Binder design against the phosphocarrier protein HPr

The target was the phosphocarrier protein HPr from Planctomycetota.

Target sequence: MNQQPSSSCEVVVMLENGLHLSPAAQIVKTAQAYRSTLVIQKGDRKIDGKSMLDLMTLAAEHGAKLRLETTGEDAEAALQAVSALFARNFDHDAAAGKPAG

Starting minibinder: SSADREELSRLFEELARAVDAGDEPADVRIFRRIVRLIRRIRRRGGPEAAARIAREALRRHRGDFRALSDESKDQLVEAFLKLAAEQ

Structure prediction before any mutation:
């Protein structure tokens, strides 16, 4: 079997409520468009980035530093797509990010 | 109890609406309420009964979660069960 290419980068969770249901769903949906696997690492924990269960239980709060690693024939495209979610803060409007408490 | 099943069903419906609307504070608040309710059901009837009740409630509302794949819907309820067991 041929080794698959890998890509990786580091991202920071800038969402005040962390990787809760909505951003976790965006990660899964985006990653599922690619054949590559996605591993998300928080500290020593590595989880499947295509698993809603893993994402919801990762406890990635505001300020958490995560390492994203994609592996497969489209690894670089997958990494770009998923990291872009973090870069645009999951389309969360920073000006309207106040809690509706 | 049937009251617990009705409350859980209502919370899933509300969660689906919050997710559809992109209402992040609401989805976080409702998510926490579901975890607490499942923890209560688990304490009263054990983990197997809680799992059965939670899975039944999700099954009734699968169509309401339009943005989630079927796999993600199944994994969502397993996340609730795991979090209820840990906290």
């Amino acid at each position: 079997m041929n080794q698959q290419p890998s890509s990786s980068c580091e991202v920071v969770v800038m969402l005040e409520n962390g990787l809760h249901l909505s951003p976790a769903a965006q990660i899964v949906k985006t990653a599922q468009a690619y054949r590559s696997t996605l591993v998300i690492q928080k500290g020593d924990r590595k989880i499947d980035g295509k698993s809603m269960l893993d994402l919801m239980t990762l406890a990635a709060e505001h300020g958490a530093k995560l390492r994203l690693e994609t592996t497969g024939e489209d690894a670089e495209a997958a990494l770009q797509a998923v990291s872009a979610l973090f870069a645009r803060n999951f389309d969360h409007d920073a000006a309207a990010g106040k809690p509706a408490g | 109890s049937s009251a617990d099943r009705e409350e859980l069903s209502r919370l899933f419906e509300e969660l689906a609406r919050a997710v559809d609307a992109g209402d992040e504070p609401a989805d976080v608040r409702i998510f926490r309420r579901i975890v607490r309710l499942i923890r209560r059901i688990r304490r009263r009837g054990g983990p197997e009964a809680a799992a059965r009740i939670a899975r039944e409630a999700l099954r009734r509302h699968r169509g309401d979660f339009r943005a989630l794949s079927d796999e993600s819907k199944d994994q969502l309820v397993e996340a609730f069960l795991k979090l209820a067991a840990e906290q």

All structures and effects on binding were computed, and none was measured.

Trial 1. The starting design, as the first template, received Asp27→Ala and Glu71→Ser. Asp27 in helix 2 had hydrogen-bonded to target His20, while Glu71 in helix 4 had no regular partner. With these swapped in, the binder ended up far weaker in the prediction, and both edits were dropped. It could not be placed reliably on the target. Losing the His20 bond was the likelier cause, though neither edit was tested alone.

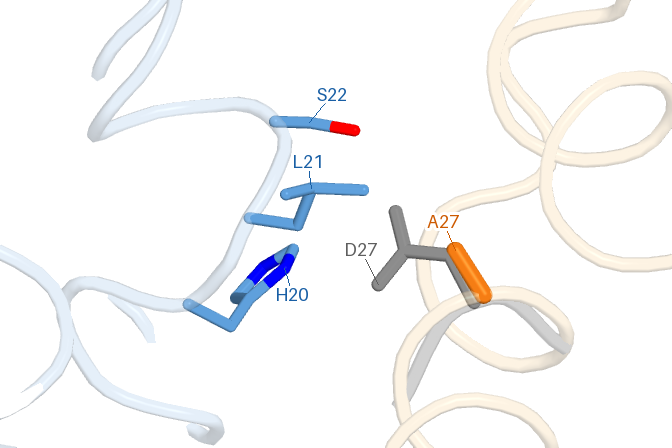
Asp27→Ala near target His20, Leu21 and Ser22, with the variant overlaid on the template's pose (old side chain gray, new one orange, target residues blue). These views use one predicted model apiece and draw its polar contacts as dashes; some don't hold up in repeat predictions, and the text doesn't count them.

Trial 2. Glu78→Leu changed a helix 4 residue that lay against target Leu53. The variant looked neither better nor worse in the model, so the template stayed. Leucine kept that contact, and binder Leu68 gained one with target Ala25. Glutamate's methylene groups probably already gave Leu53 enough nonpolar surface.

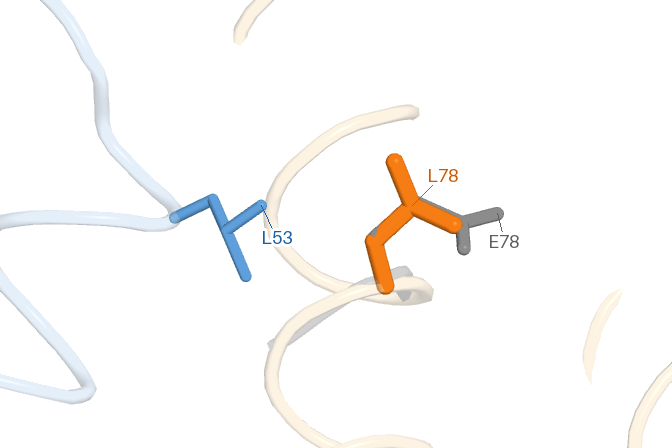
Glu78→Leu beside target Leu53.

Trial 3. Glu24→Leu replaced a helix 2 residue that touched target His20 and His92 and hydrogen-bonded to the latter. This one was dropped, as it was predicted to bind worse. Leucine retained only nonpolar contact with His92, and binder Gln75 lost touch with target Leu53. A bulky hydrophobe seemed a poor exchange for a hydrogen bond in these polar surroundings.

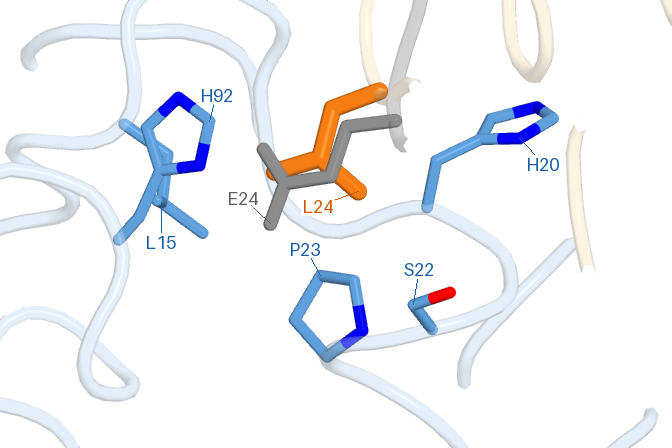
Glu24→Leu with target Leu15, His20, Ser22, Pro23 and His92.

Trial 4. Asp27→Glu added a methylene to the side chain that hydrogen-bonded to target His20. Predicted binding was up by a wide margin, and the variant became the template. Glu27 kept the His20 bond, added hydrogen bonds to the target's Ser22 side chain and the backbone of Leu21 and Ser22, and nestled against both residues. Binder Glu24 also gained a bond to target Asn17. Leu21 and Ser22 begin a helix, where exposed backbone amides welcome a negative charge, and the extra length probably brought the carboxylate within their reach.

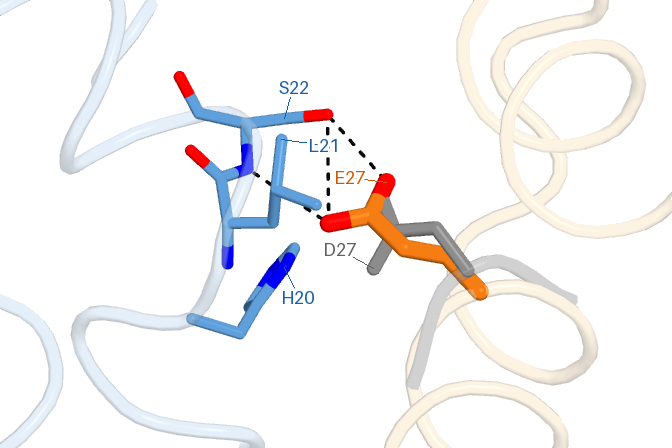
Asp27→Glu with target His20, Leu21 and Ser22.

Trial 5. Glu27→His, Phe31→Tyr, Glu78→Lys and Leu83→Ile came together. On the target, Glu27 had engaged His20 through Ser22, Phe31 had touched Met56, Glu78 Leu53, and Leu83 Thr57. The modelled interaction lost a great deal of strength, and the template was retained. No dependable bound structure emerged. Histidine probably could not accept hydrogen bonds as the carboxylate had, but the other edits may have contributed.

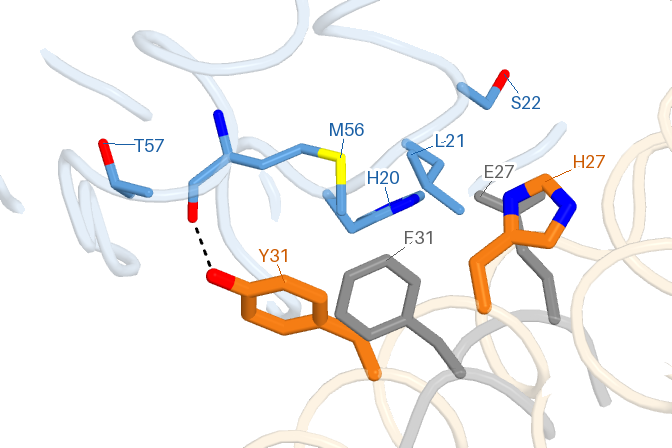
Glu27→His and Phe31→Tyr with target His20, Leu21, Ser22, Met56 and Thr57.

Trial 6. Glu27→Asp shortened the acid bonded to target His20, Leu21 and Ser22, and Val28→Asn changed its neighbor, which rested on target Asn17 and His20. Built from the template, this variant was predicted to be by far the weaker binder and was set aside. Its position on the target was uncertain. It differed from the starting design only by Asn28, and that design had docked, so the polar replacement for valine probably added to the cost of the shorter acid.

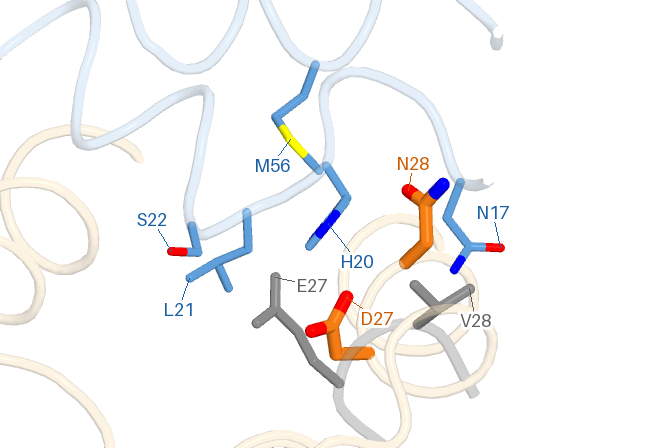
Glu27→Asp and Val28→Asn with target Asn17, His20, Leu21, Ser22 and Met56.

Trial 7. Leu15→Asn and Leu83→Glu replaced the binder's helix 1 contact with target Leu21 and a helix 4 contact with target Thr57. The binder ended up much weaker in the model, and neither edit was kept. No convincing complex was found. Polar groups may have spoiled these contacts or the packing of the binder's own helices, and the two edits could not be separated.

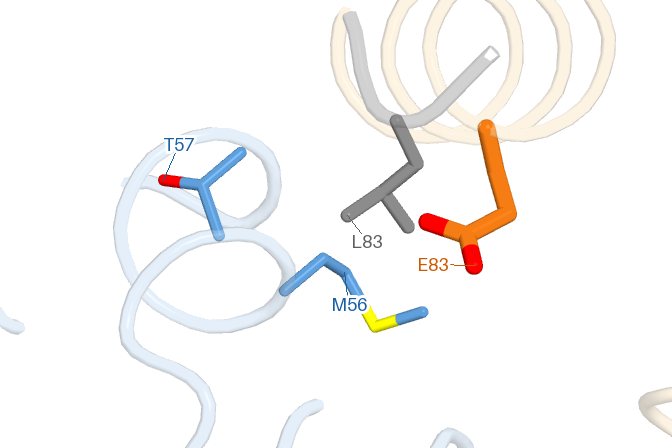
Leu83→Glu near target Met56 and Thr57.

Trial 8. Val28→Ala and Lys82→Ser trimmed two side chains. Val28 had touched target Asn17 and His20, and Lys82 had lain along target Leu53 and Thr57. The variant looked like a far worse binder in the prediction and was discarded. It docked differently, with Ala28 just grazing target Met56 and Ser82 finding no lasting partner. Removing bulk at separate points may have left too little to hold the original orientation.

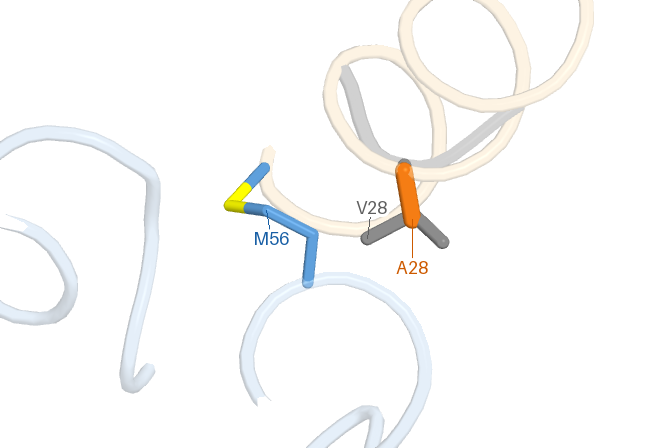
Val28→Ala near target Met56, with the old binder overlaid on the new pose.

Trial 9. Leu68→Asn altered a binder loop residue that, in this template, sat against target Ala25. It was dropped, with predicted binding far worse. The model could no longer settle on a binding mode. As the only edit, it suggested that this loop needed a hydrophobe, either to cover Ala25 or to hold its own shape.

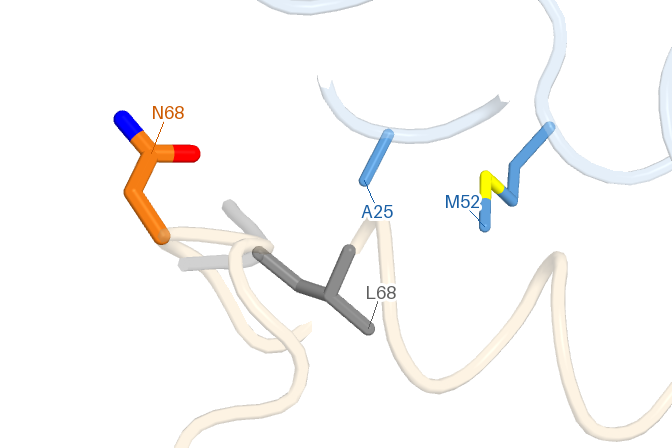
Leu68→Asn near target Ala25 and Met52, with the variant overlaid on the template's pose.

Trial 10. Val28→His put an imidazole where valine had met target Asn17 and His20. Computed binding was sharply down, and the template stood. His28 touched only Asn17, and binder Glu24 lost its contact and hydrogen bond with that residue, although binder Leu76 picked up target Met56. The larger, more polar ring probably fitted badly into a space suited to valine.

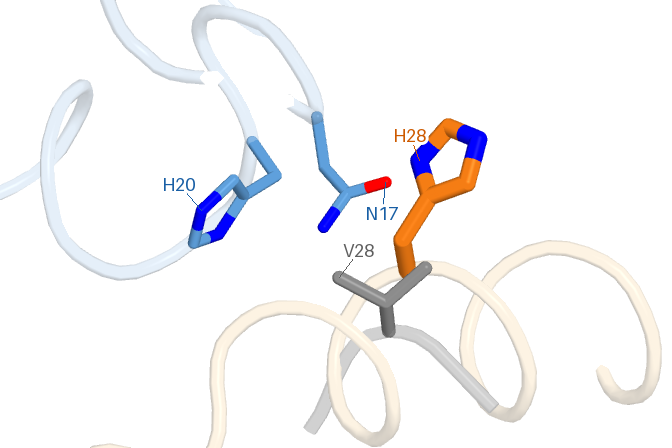
Val28→His with target Asn17 and His20.

Trial 11. Glu27→Tyr was combined with Gln75→Arg, Leu76→Ile and Ala79→Met. Glu27 had bonded to target His20 through Ser22, and Gln75 had lain across target Ser51, Met52 and Leu53, hydrogen-bonding to the backbone of the last two. Leu76 had touched target Leu21, and Ala79 target Leu53 and Met56. The predicted interaction lost much of its strength, and none of the edits was kept. There was no trustworthy placement to inspect. Both backbone-binding residues had been replaced and a small one enlarged, so several causes were plausible.

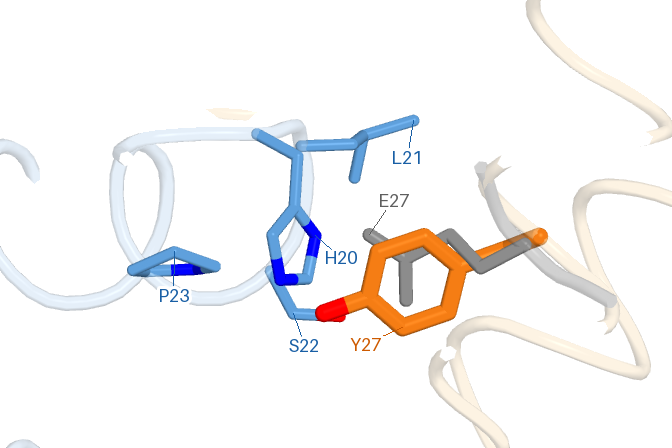
Glu27→Tyr near target His20, Leu21, Ser22 and Pro23, with the variant overlaid on the template's pose.

Trial 12. The edits were Glu27→Ala, Val28→Ala, Ser69→Pro and Leu76→Arg. Glu27 and Val28 had covered the target from Asn17 to Ser22, loop residue Ser69 had brushed target Gln32, and Leu76 had met target Leu21. Toward the target, this variant was computed to be much weaker than the template, which remained. It failed to dock convincingly. Losing the carboxylate while bringing a charge up against Leu21 was a reasonable explanation, though no single edit could be blamed.

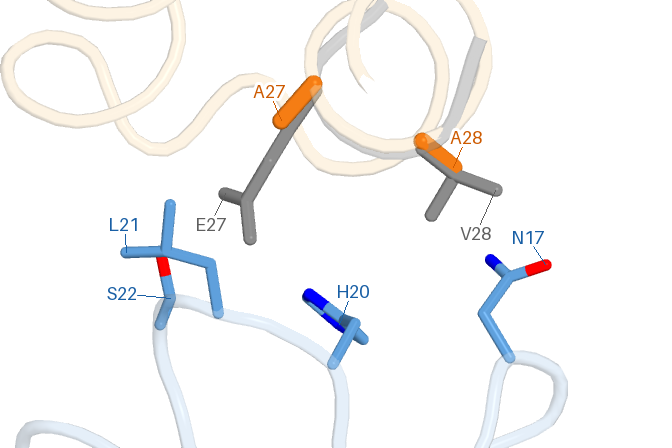
Glu27→Ala and Val28→Ala near target Asn17, His20, Leu21 and Ser22, with the variant overlaid on the template's pose.

Trial 13. Leu15→Gln and Ala79→Val changed binder residues touching target Leu21 and target Leu53 and Met56, respectively. With this pair, the binder ended up far weaker in the prediction, and both were dropped. Gln15 made no consistent contact, while Val79 kept alanine's partners. Binder Leu76 also lost target Leu21, and Gln75 lost target Ser51. The uncovering of Leu21 probably mattered, consistent with trial 7, but the branched valine may also have wedged helix 4 outward.

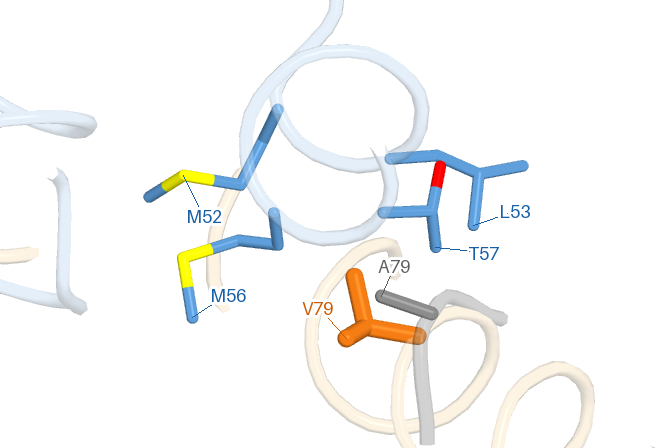
Ala79→Val with target Met52, Leu53, Met56 and Thr57.

Trial 14. Glu6→Arg changed a helix 1 residue with no regular target contact, and Lys82→Val changed one that touched target Leu53 and Thr57. The variant looked like a better binder in the model and became the template. Arg6 stayed clear of the target, and Val82 touched only Thr57. The contacts did not explain the gain, and neither edit could be credited alone.

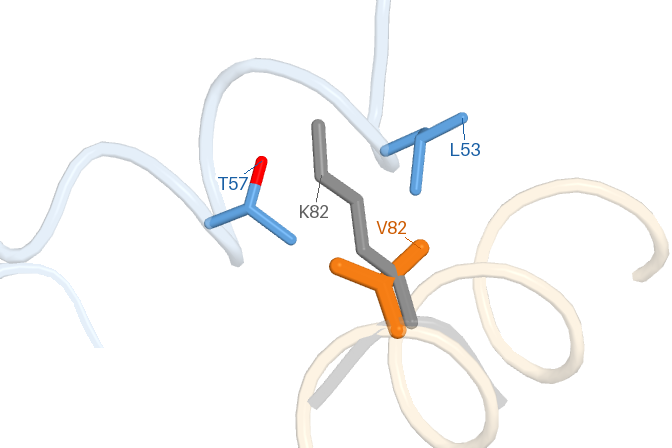
Lys82→Val with target Leu53 and Thr57.

Trial 15. Glu24→Ala, Pro25→Ala, Ala67→Ile and Glu86→Arg were made together. Glu24 had hydrogen-bonded to target Asn17 and His92, and the others had no persistent contacts. This variant was a keeper, predicted to bind better, and all its edits passed into the template. Binder Ala24 lightly touched target Asn17 and His20, and its neighbor at 25 brushed Asn17. Ile67 reached target Ala25, Leu68 gained target Met52, and Glu27 shifted its packing from target Ser22 to His20 while keeping its hydrogen bonds. The added nonpolar contact from the loop may have outweighed both the loss of Glu24's bonds and a possible repulsion between Arg86 and target Arg45.

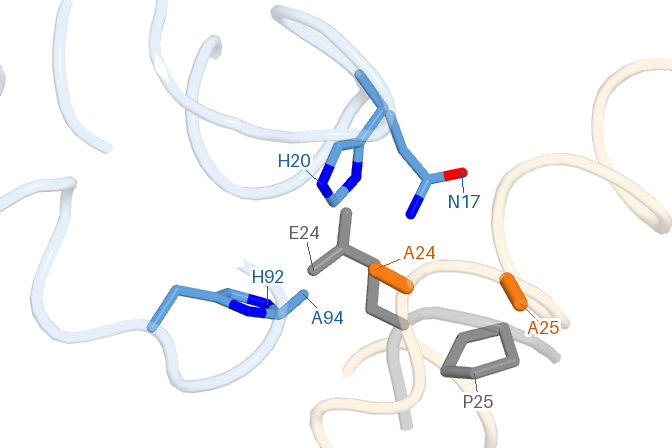
Glu24→Ala and Pro25→Ala with target Asn17, His20, His92 and Ala94.

Trial 16. Ala24→Phe and Ala25→Leu enlarged two binder residues that only skimmed target Asn17 and, for Ala24, His20. Predicted binding was down steeply, and the alanines stayed. Phe24 met target His20, Ser22 and His92, while Leu25 still only brushed Asn17. The binder shifted, so that Glu27 no longer lay against His20 and both Ile67 and Leu68 left target Ala25. The added bulk probably levered it out of place, echoing the poor showing of leucine at 24.

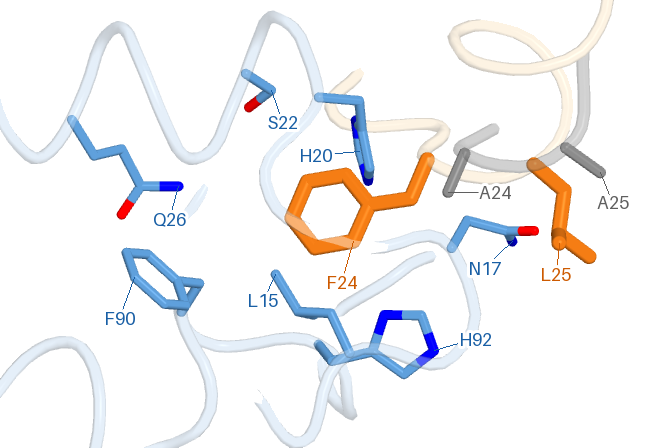
Ala24→Phe and Ala25→Leu with target Leu15, Asn17, His20, Ser22, Gln26, Phe90 and His92.

Trial 17. Glu27→Arg came with Glu71→Lys, Leu76→Ile and Glu78→Asp. On the target, Glu27 had bonded to His20 through Ser22, Glu71 had grazed Gln32, Leu76 had touched Leu21, and Glu78 Leu53. The computed interaction lost strength heavily against the template, which was kept. No reliable complex was obtained. Arginine, a positively charged donor, probably clashed with a site offering backbone amides, although the other edits were not cleared.

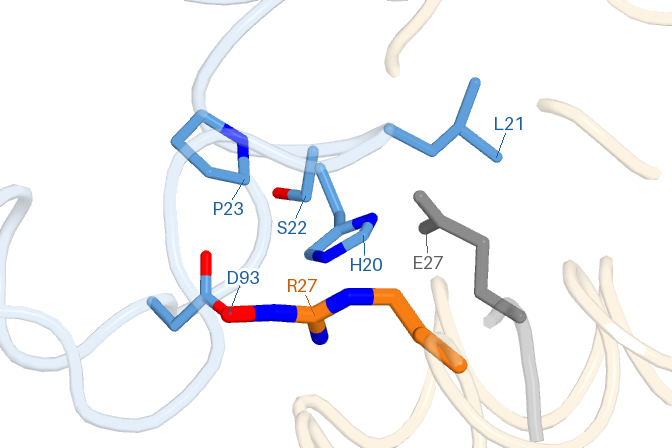
Glu27→Arg with target His20, Leu21, Ser22, Pro23 and Asp93.

Trial 18. Val28→Thr introduced a hydroxyl where valine touched target Asn17 and His20, and Ser72→Arg enlarged a helix 4 residue lying against target Met52. This variant was predicted to be much the weaker binder and was not carried forward. Its docking was unresolved. Arginine may have been too large for serine's place, and threonine too polar for valine's, but their effects could not be told apart.

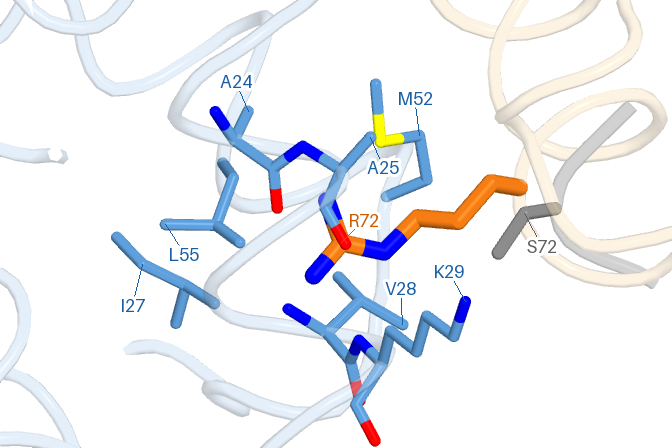
Ser72→Arg near target Ala24, Ala25, Ile27, Val28, Lys29, Met52 and Leu55, with the variant overlaid on the template's pose.

The best design was the template from trial 15, carrying Glu6→Arg, Glu24→Ala, Pro25→Ala, Asp27→Glu, Ala67→Ile, Lys82→Val and Glu86→Arg. It was predicted to bind far better than the starting design, with a confidently modelled interface.

Final sequence: SSADRRELSRLFEELARAVDAGDAAAEVRIFRRIVRLIRRIRRRGGPEAAARIAREALRRHRGDFRILSDESKDQLVEAFLVLAARQ

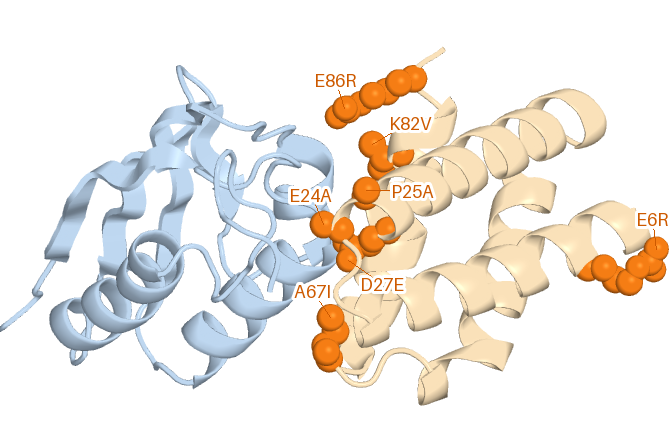
The final complex, with the target pale blue, the binder pale orange and side chains that differ from the start as orange spheres.

Above all, the predictions favored glutamate at binder position 27, long enough to hydrogen-bond to target His20, Ser22 and the backbone at the start of the Leu21 helix. Around it they favored nonpolar cover: compact Val28 against target Asn17 and His20, Leu15 and Leu76 on target Leu21, and a hydrophobic loop, with Leu68 on target Ala25 and Met52 and Ile67 alongside.

The target's stretch from Ser51 to Thr57 carried the other side of the interface. The best design met it with Gln75 bonded to the Met52 backbone, small Ser72 and Ala79, Phe31 on Met56, and Val82 and Leu83 on Thr57, though none of these was varied alone. Position 78 accepted glutamate or leucine equally.

The predictions argued against shortening or replacing the acid at 27, putting polar side chains at 28 or 68, and adding bulky hydrophobes at 24. Less directly, since the edits came in groups, they also disfavored polar or charged replacements for the leucines at 15, 76 and 83, and larger residues at 72 and 79.